The target is the SPbeta prophage-derived protein NrdI from Bacillus subtilis: MTYESKTGNVKRFVKALQQEFDVEAIEITDDTIINQEFIHITYTIGFGEVPERTLSFINKNKNKIRGVAVSGNKVWGDNYGLAGDKLSAKFHTPLLLKFELSGTKQDLQKIIQEVQLIDKHNTKLDQAQ

The starting design is a minibinder of 63 residues: PSNEELEKLIAIHKAMMYAAQDVFDFLQINDDGSEEMARLIREVLDIQKSLMSTIKRLEAQIQ

The predicted pose of the binder on its target:
Amino acid sequence: MTYESKTGNVKRFVKALQQEFDVEAIEITDDTIINQEFIHITYTIGFGEVPERTLSFINKNKNKIRGVAVSGNKVWGDNYGLAGDKLSAKFHTPLLLKFELSGTKQDLQKIIQEVQLIDKHNTKLDQAQ
Amino acid sequence: PSNEELEKLIAIHKAMMYAAQDVFDFLQINDDGSEEMARLIREVLDIQKSLMSTIKRLEAQIQ
Repeated sequence: MTYESKTGNVKRFVKALQQEFDVEAIEITDDTIINQEFIHITYTIGFGEVPERTLSFINKNKNKIRGVAVSGNKVWGDNYGLAGDKLSAKFHTPLLLKFELSGTKQDLQKIIQEVQLIDKHNTKLDQAQ
Repeated sequence: PSNEELEKLIAIHKAMMYAAQDVFDFLQINDDGSEEMARLIREVLDIQKSLMSTIKRLEAQIQ
């Protein structure tokens, strides 16, 4: 999985996830290229904008993205986690989870479950060939 | 107030939300777990809630 974090919320979520699930995680830079199927975890800017680095990264790797998750803050009302909705619509990829700040144990369980479903579908497709 | 005046007020209040967000981000990065830090964070969240309430009320008035 790949991620971008501004204030540490997403990074803390990813670190907590890695304690419960065997997964490689890459914090993206402006130059990150990925050669594998991935999910991406990001945050929401203000009234629902997508972080520029995340947008550029996914554009460069759009054929390999299999899902997004987004951190947000409910004080922004209807814009809570809107970056995830925008990414899902733009890149035709599932929005797997919206979570508040660093997330909860239930959020970790949800994202693990979603990743396992993605892996299960890919395994079935490979076996059916 | 006219739609033009309402849009201007909304834009100013949105700028205040971004400024409050900068304070929240700073407090979150530097959170030491103290009661004073928890108070400061709660106060910023209350400011943001008030600003969002005002923005929604002003947006509802645009014809």

Two binder helices face a site with two kinds of chemistry. The target's F47, V75 and W76 offer a largely hydrophobic surface, while its K6, T7 and N9 offer charged and polar partners. All structures and binding effects here are computed predictions, not measurements.

Problem. The binder's Q21 hydrogen-bonds to target W76, its D25 forms a salt bridge with target K6, and its Q48 rests against target V75. How do Q21->L, D25->L and Q48->Y affect recognition of the target?

Solution. Predicted recognition suffers, and the starting design stays. The variant cannot be placed reliably on the target. Leucine can make neither the hydrogen bond nor the salt bridge, a plausible cost, though the tyrosine may contribute.

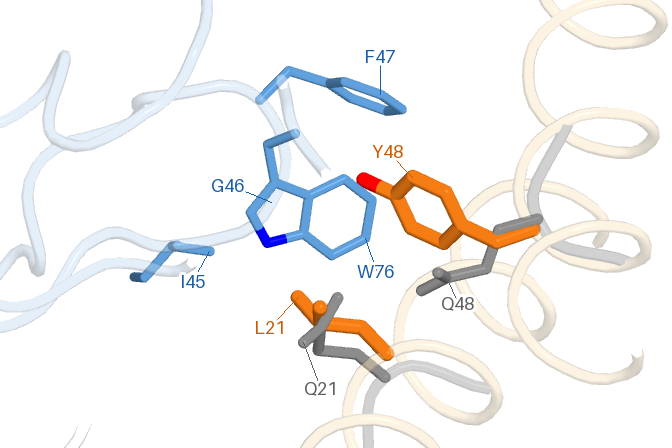
Q48->Y and Q21->L near target I45, G46, F47 and W76, with old side chains gray, new ones orange and target residues blue. These views use one predicted model apiece and draw its polar contacts as dashes; the text follows the consensus of the predictions, so the two can differ.

Problem. What is the likely effect of Q48->M alone, replacing the glutamine beside target V75?

Solution. Likely a gain in binding, and this becomes the running best. The binder's M48 keeps target V75 and also reaches W76. A flexible, nonpolar chain probably suits these hydrophobic neighbours better than an amide does.

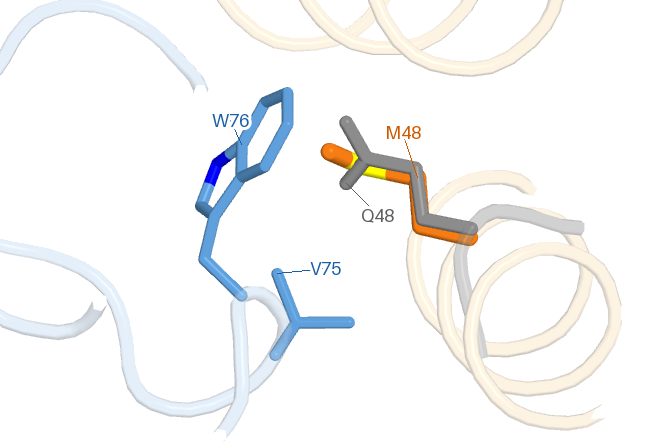
Q48->M beside target V75 and W76.

Problem. The binder's F24 lies against target L101. Will F24->Y let the binder engage the target more strongly?

Solution. No, less strongly in the prediction, so F24 stays. The tyrosine only grazes target N73 and L101. Binder Y18 gains a hydrogen bond to the backbone of target F47, and binder L45 meets target V75, but binder Q28 loses its hydrogen bonds to target T7 and N9. That loss may outweigh the gains.

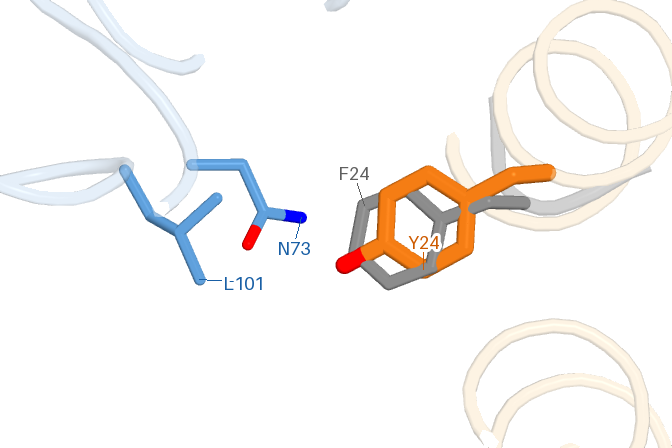
F24->Y with target N73 and L101.

Problem. The binder's K14 and M52 both touch target F47, and the methionine also touches target W76. Is the interaction likely to be reinforced by K14->V and M52->V?

Solution. No, likely severely undermined, and both are dropped. No dependable binding arrangement emerges. Valine may be too short to reach the aromatic rings, and it is less comfortable in a helix, but neither substitution can be blamed separately.

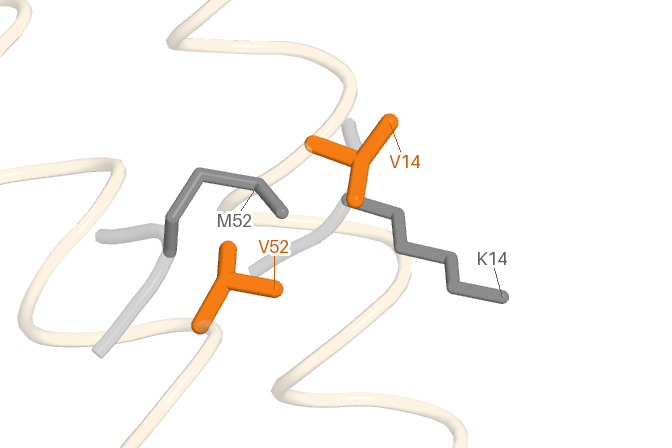
M52->V and K14->V, with no target residue near enough to draw.

Problem. Return to the binder's F24, against target L101. With F24->M, does the binder become less sticky toward the target?

Solution. No, it is predicted to be about equally sticky, and the running best is unchanged. Methionine finds no lasting contact, binder M17 loses target V75, and binder Q28 loses its bond to target T7. The contacts do not explain the even result, but the ring at position 24 seems dispensable.

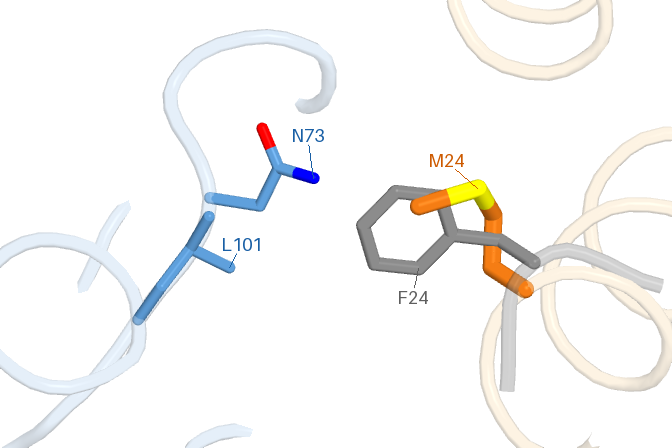
F24->M with target N73 and L101.

Problem. Binder Y18 covers target G46 and F47, binder M48 covers target V75 and W76, and binder K49 also meets that valine. True or false: with Y18->M, M48->F and K49->Y, the binder no longer binds as well as the running best.

Solution. True, it is expected to bind far less well, and the variant is set aside. Its placement is uncertain. Removing one ring may leave a gap, while adding two near target V75 may cause crowding.

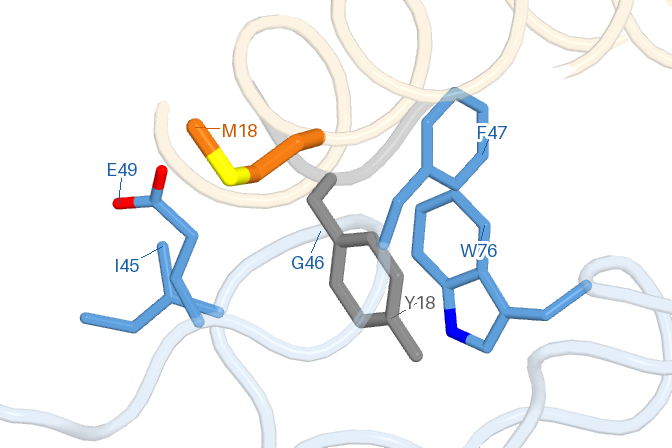
Y18->M among target I45, G46, F47, E49 and W76.

Problem. Binder M17 touches target F47, V75 and W76, binder D25 pairs with target K6, and binder L45 brushes target N73 and V75. What do M17->L, D25->W and L45->V do to recognition?

Solution. Modelled recognition suffers, so none is kept. The pose is too uncertain to read contacts from. Trading a charge partner for bulky tryptophan is one possible cause, and reshaping the hydrophobic contacts is another.

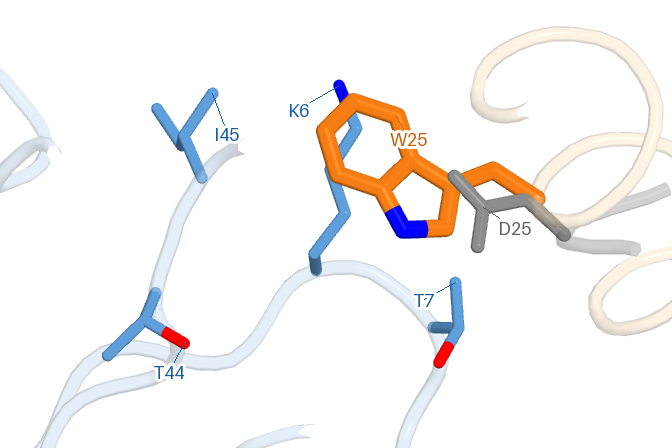
D25->W with target K6, T7, T44 and I45.

Problem. The binder's E7 and H13 have no stable target contact, while its M48 sits against target V75 and W76. What is the likely effect of E7->N, H13->N and M48->Q?

Solution. Likely a loss in binding, and the running best stands. Neither asparagine engages the target, and the glutamine keeps target V75 but loses W76, although binder L45 and I55 pick up target V75 and F47 respectively. Since Q48->M helps on its own, reversing it is the likeliest cause.

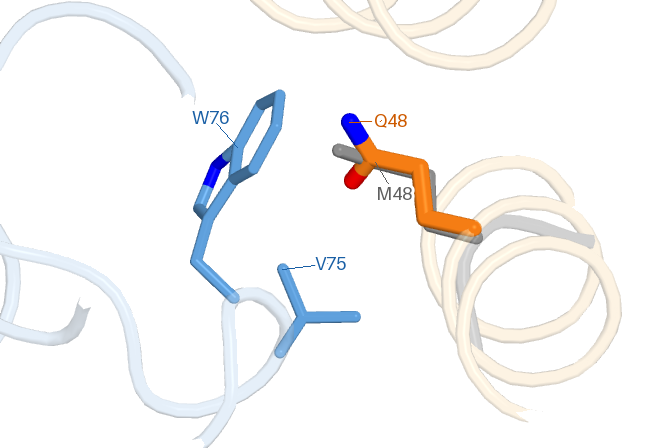
M48->Q beside target V75 and W76.

Problem. Binder M16 makes no regular contact with the target, and binder Q28 hydrogen-bonds to target T7 and N9. Will M16->R and Q28->E let the binder engage more strongly?

Solution. Yes, more strongly as computed, and both are carried forward. The arginine finds no steady partner, while the glutamate keeps the same hydrogen bonds. A charged carboxylate may accept them more strongly than an amide, though replacing the methionine could also matter.

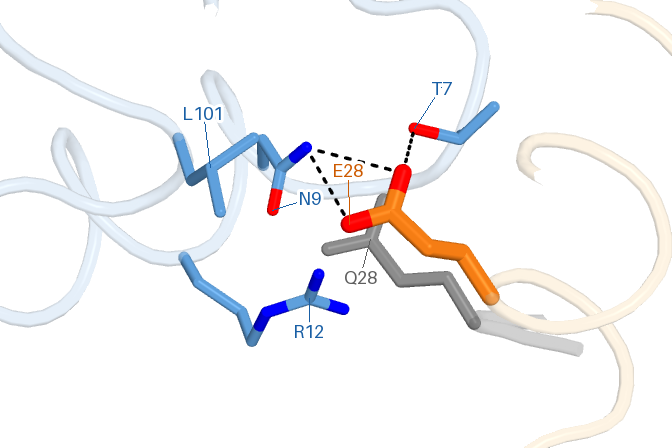
Q28->E with target T7, N9, R12 and L101.

Problem. None of the binder's I41, K56 and Q61 consistently touches the target. Is the interaction likely to be reinforced by I41->M, K56->E and Q61->M?

Solution. Yes, likely reinforced, giving a new running best. The new residues make no lasting contacts either, but binder Y18 now reaches target W76 and binder E28 settles against target T7. The effect may be indirect, through helix packing or overall charge, and no single substitution can take the credit.

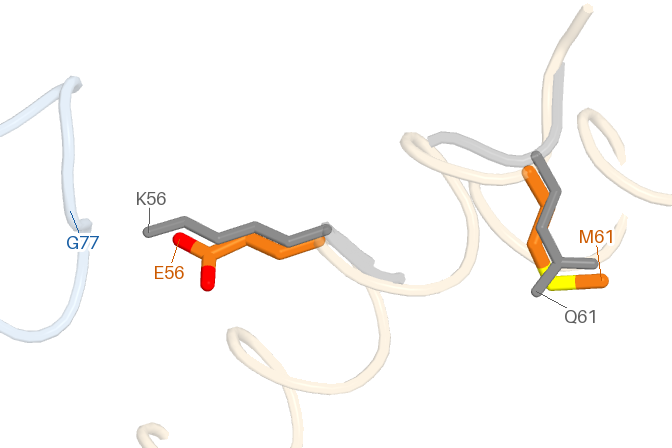
K56->E and Q61->M with target G77.

Problem. Binder I29 touches target T7, binder L45 skims target N73 and V75, and binder K49 leans on that valine. With I29->V, L45->S and K49->M, does the binder become less sticky?

Solution. No, its predicted stickiness is about equal, and the variant is not adopted. Binder V29 and M49 keep their predecessors' partners, and S45 just brushes target V75, which suggests some tolerance at these positions. Binder M17 and Y18 lose target F47 and G46 respectively, at no evident net cost.

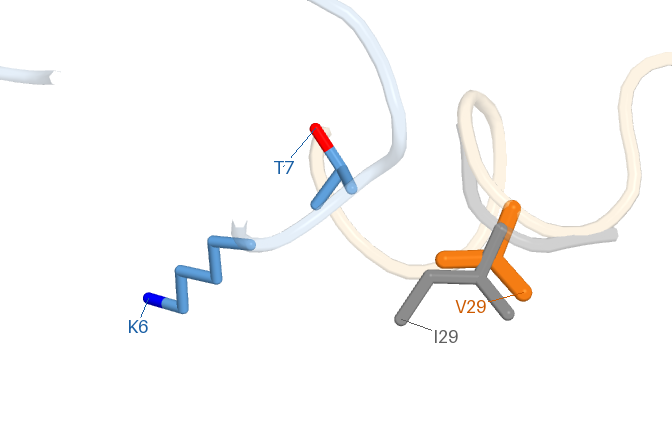
I29->V near target K6 and T7.

Problem. Binder D25 pairs with target K6, binder E28 bonds to target T7 and N9, and binder M48 covers target V75 and W76. True or false: with D25->I, E28->Q and M48->I, binding falls short of the running best.

Solution. True, predicted binding is far weaker, and all three are discarded. No trustworthy pose is found. The variant removes two negative charges from the polar contacts and puts a shorter, branched chain at position 48, and these costs may add up.

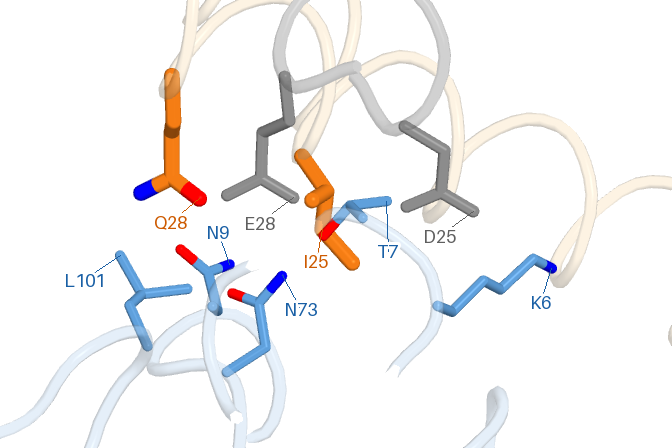
D25->I and E28->Q with target K6, T7, N9, N73 and L101.

Problem. The binder's E7 and I62 lack steady target contacts, and its K49 lies along target V75. How do E7->N, K49->R and I62->V affect recognition?

Solution. Predicted recognition improves, and all three join the running best. Arginine still lies against target V75, presumably through its hydrocarbon stem, and the other two remain without partners. The contacts do not explain the gain.

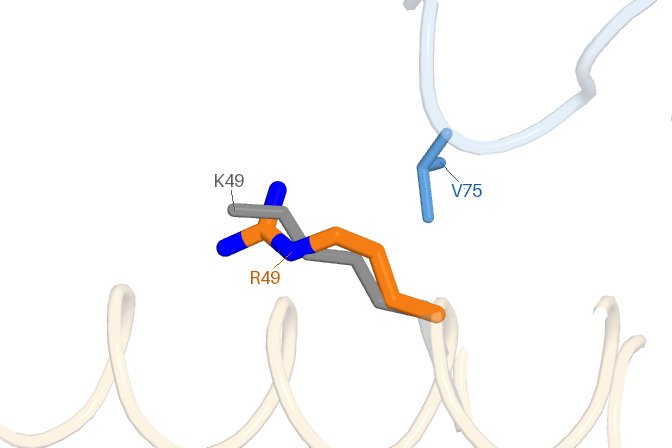
K49->R beside target V75.

Problem. Binder K14 rests on target F47, while binder F24 now only grazes target N73. What is the likely effect of K14->Y and F24->T?

Solution. Likely a large loss in binding, so neither is kept. The binder has no reliable placement. Both variants that replace its K14 fare very poorly, hinting that a long, flexible chain suits target F47, but each carries another substitution. Here threonine might also weaken the helix.

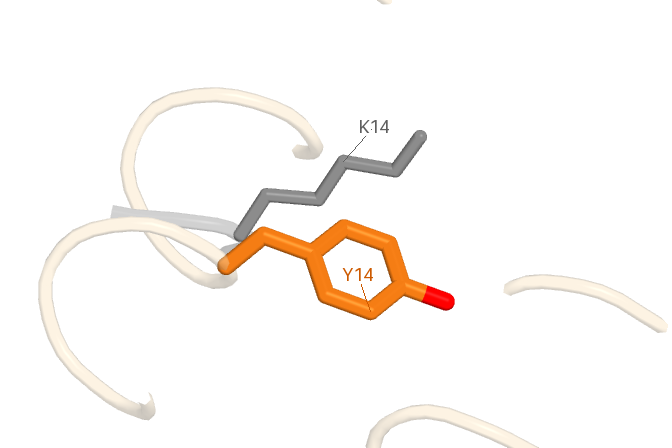
K14->Y, with no target residue near enough to draw.

The overall best design carries E7->N, M16->R, Q28->E, I41->M, Q48->M, K49->R, K56->E, Q61->M and I62->V. It is predicted to bind far better than the start, with moderate confidence in the modelled interface. Its sequence is: PSNEELNKLIAIHKARMYAAQDVFDFLEINDDGSEEMARLMREVLDIMRSLMSTIERLEAMVQ

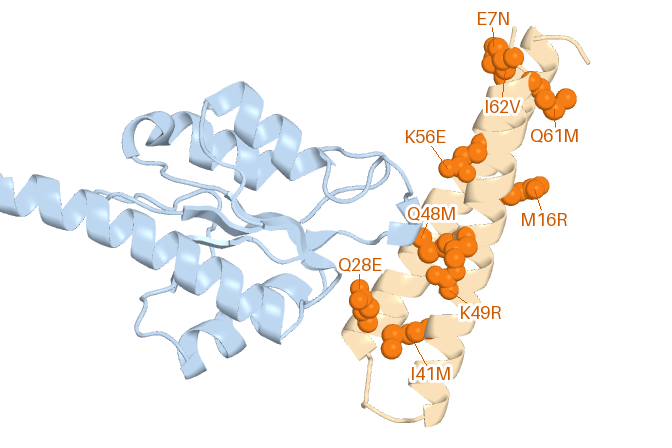
The final complex, with the target pale blue, the binder pale orange and side chains that differ from the start as orange spheres.

So what does this target want? Over its F47, V75 and W76, the predictions favor long, flexible side chains, namely the binder's K14, M17, M48, R49 and M52, alongside the ring of Y18. Methionine at 48 is the one gain isolated by a single substitution. They also favor keeping polar partners: binder Q21 for target W76, binder D25 for target K6, and a hydrogen-bond acceptor, probably best glutamate, at binder position 28 for target T7 and N9. Binder positions 29, 45 and 49 appear to allow some variation.

The predictions disfavor tyrosine at binder position 24. With the caution that the remaining evidence comes from combined substitutions, they also argue against hydrophobic replacements at 21 and 25, short branched chains at 14, 48 and 52, and added aromatic rings at 14, 48 and 49.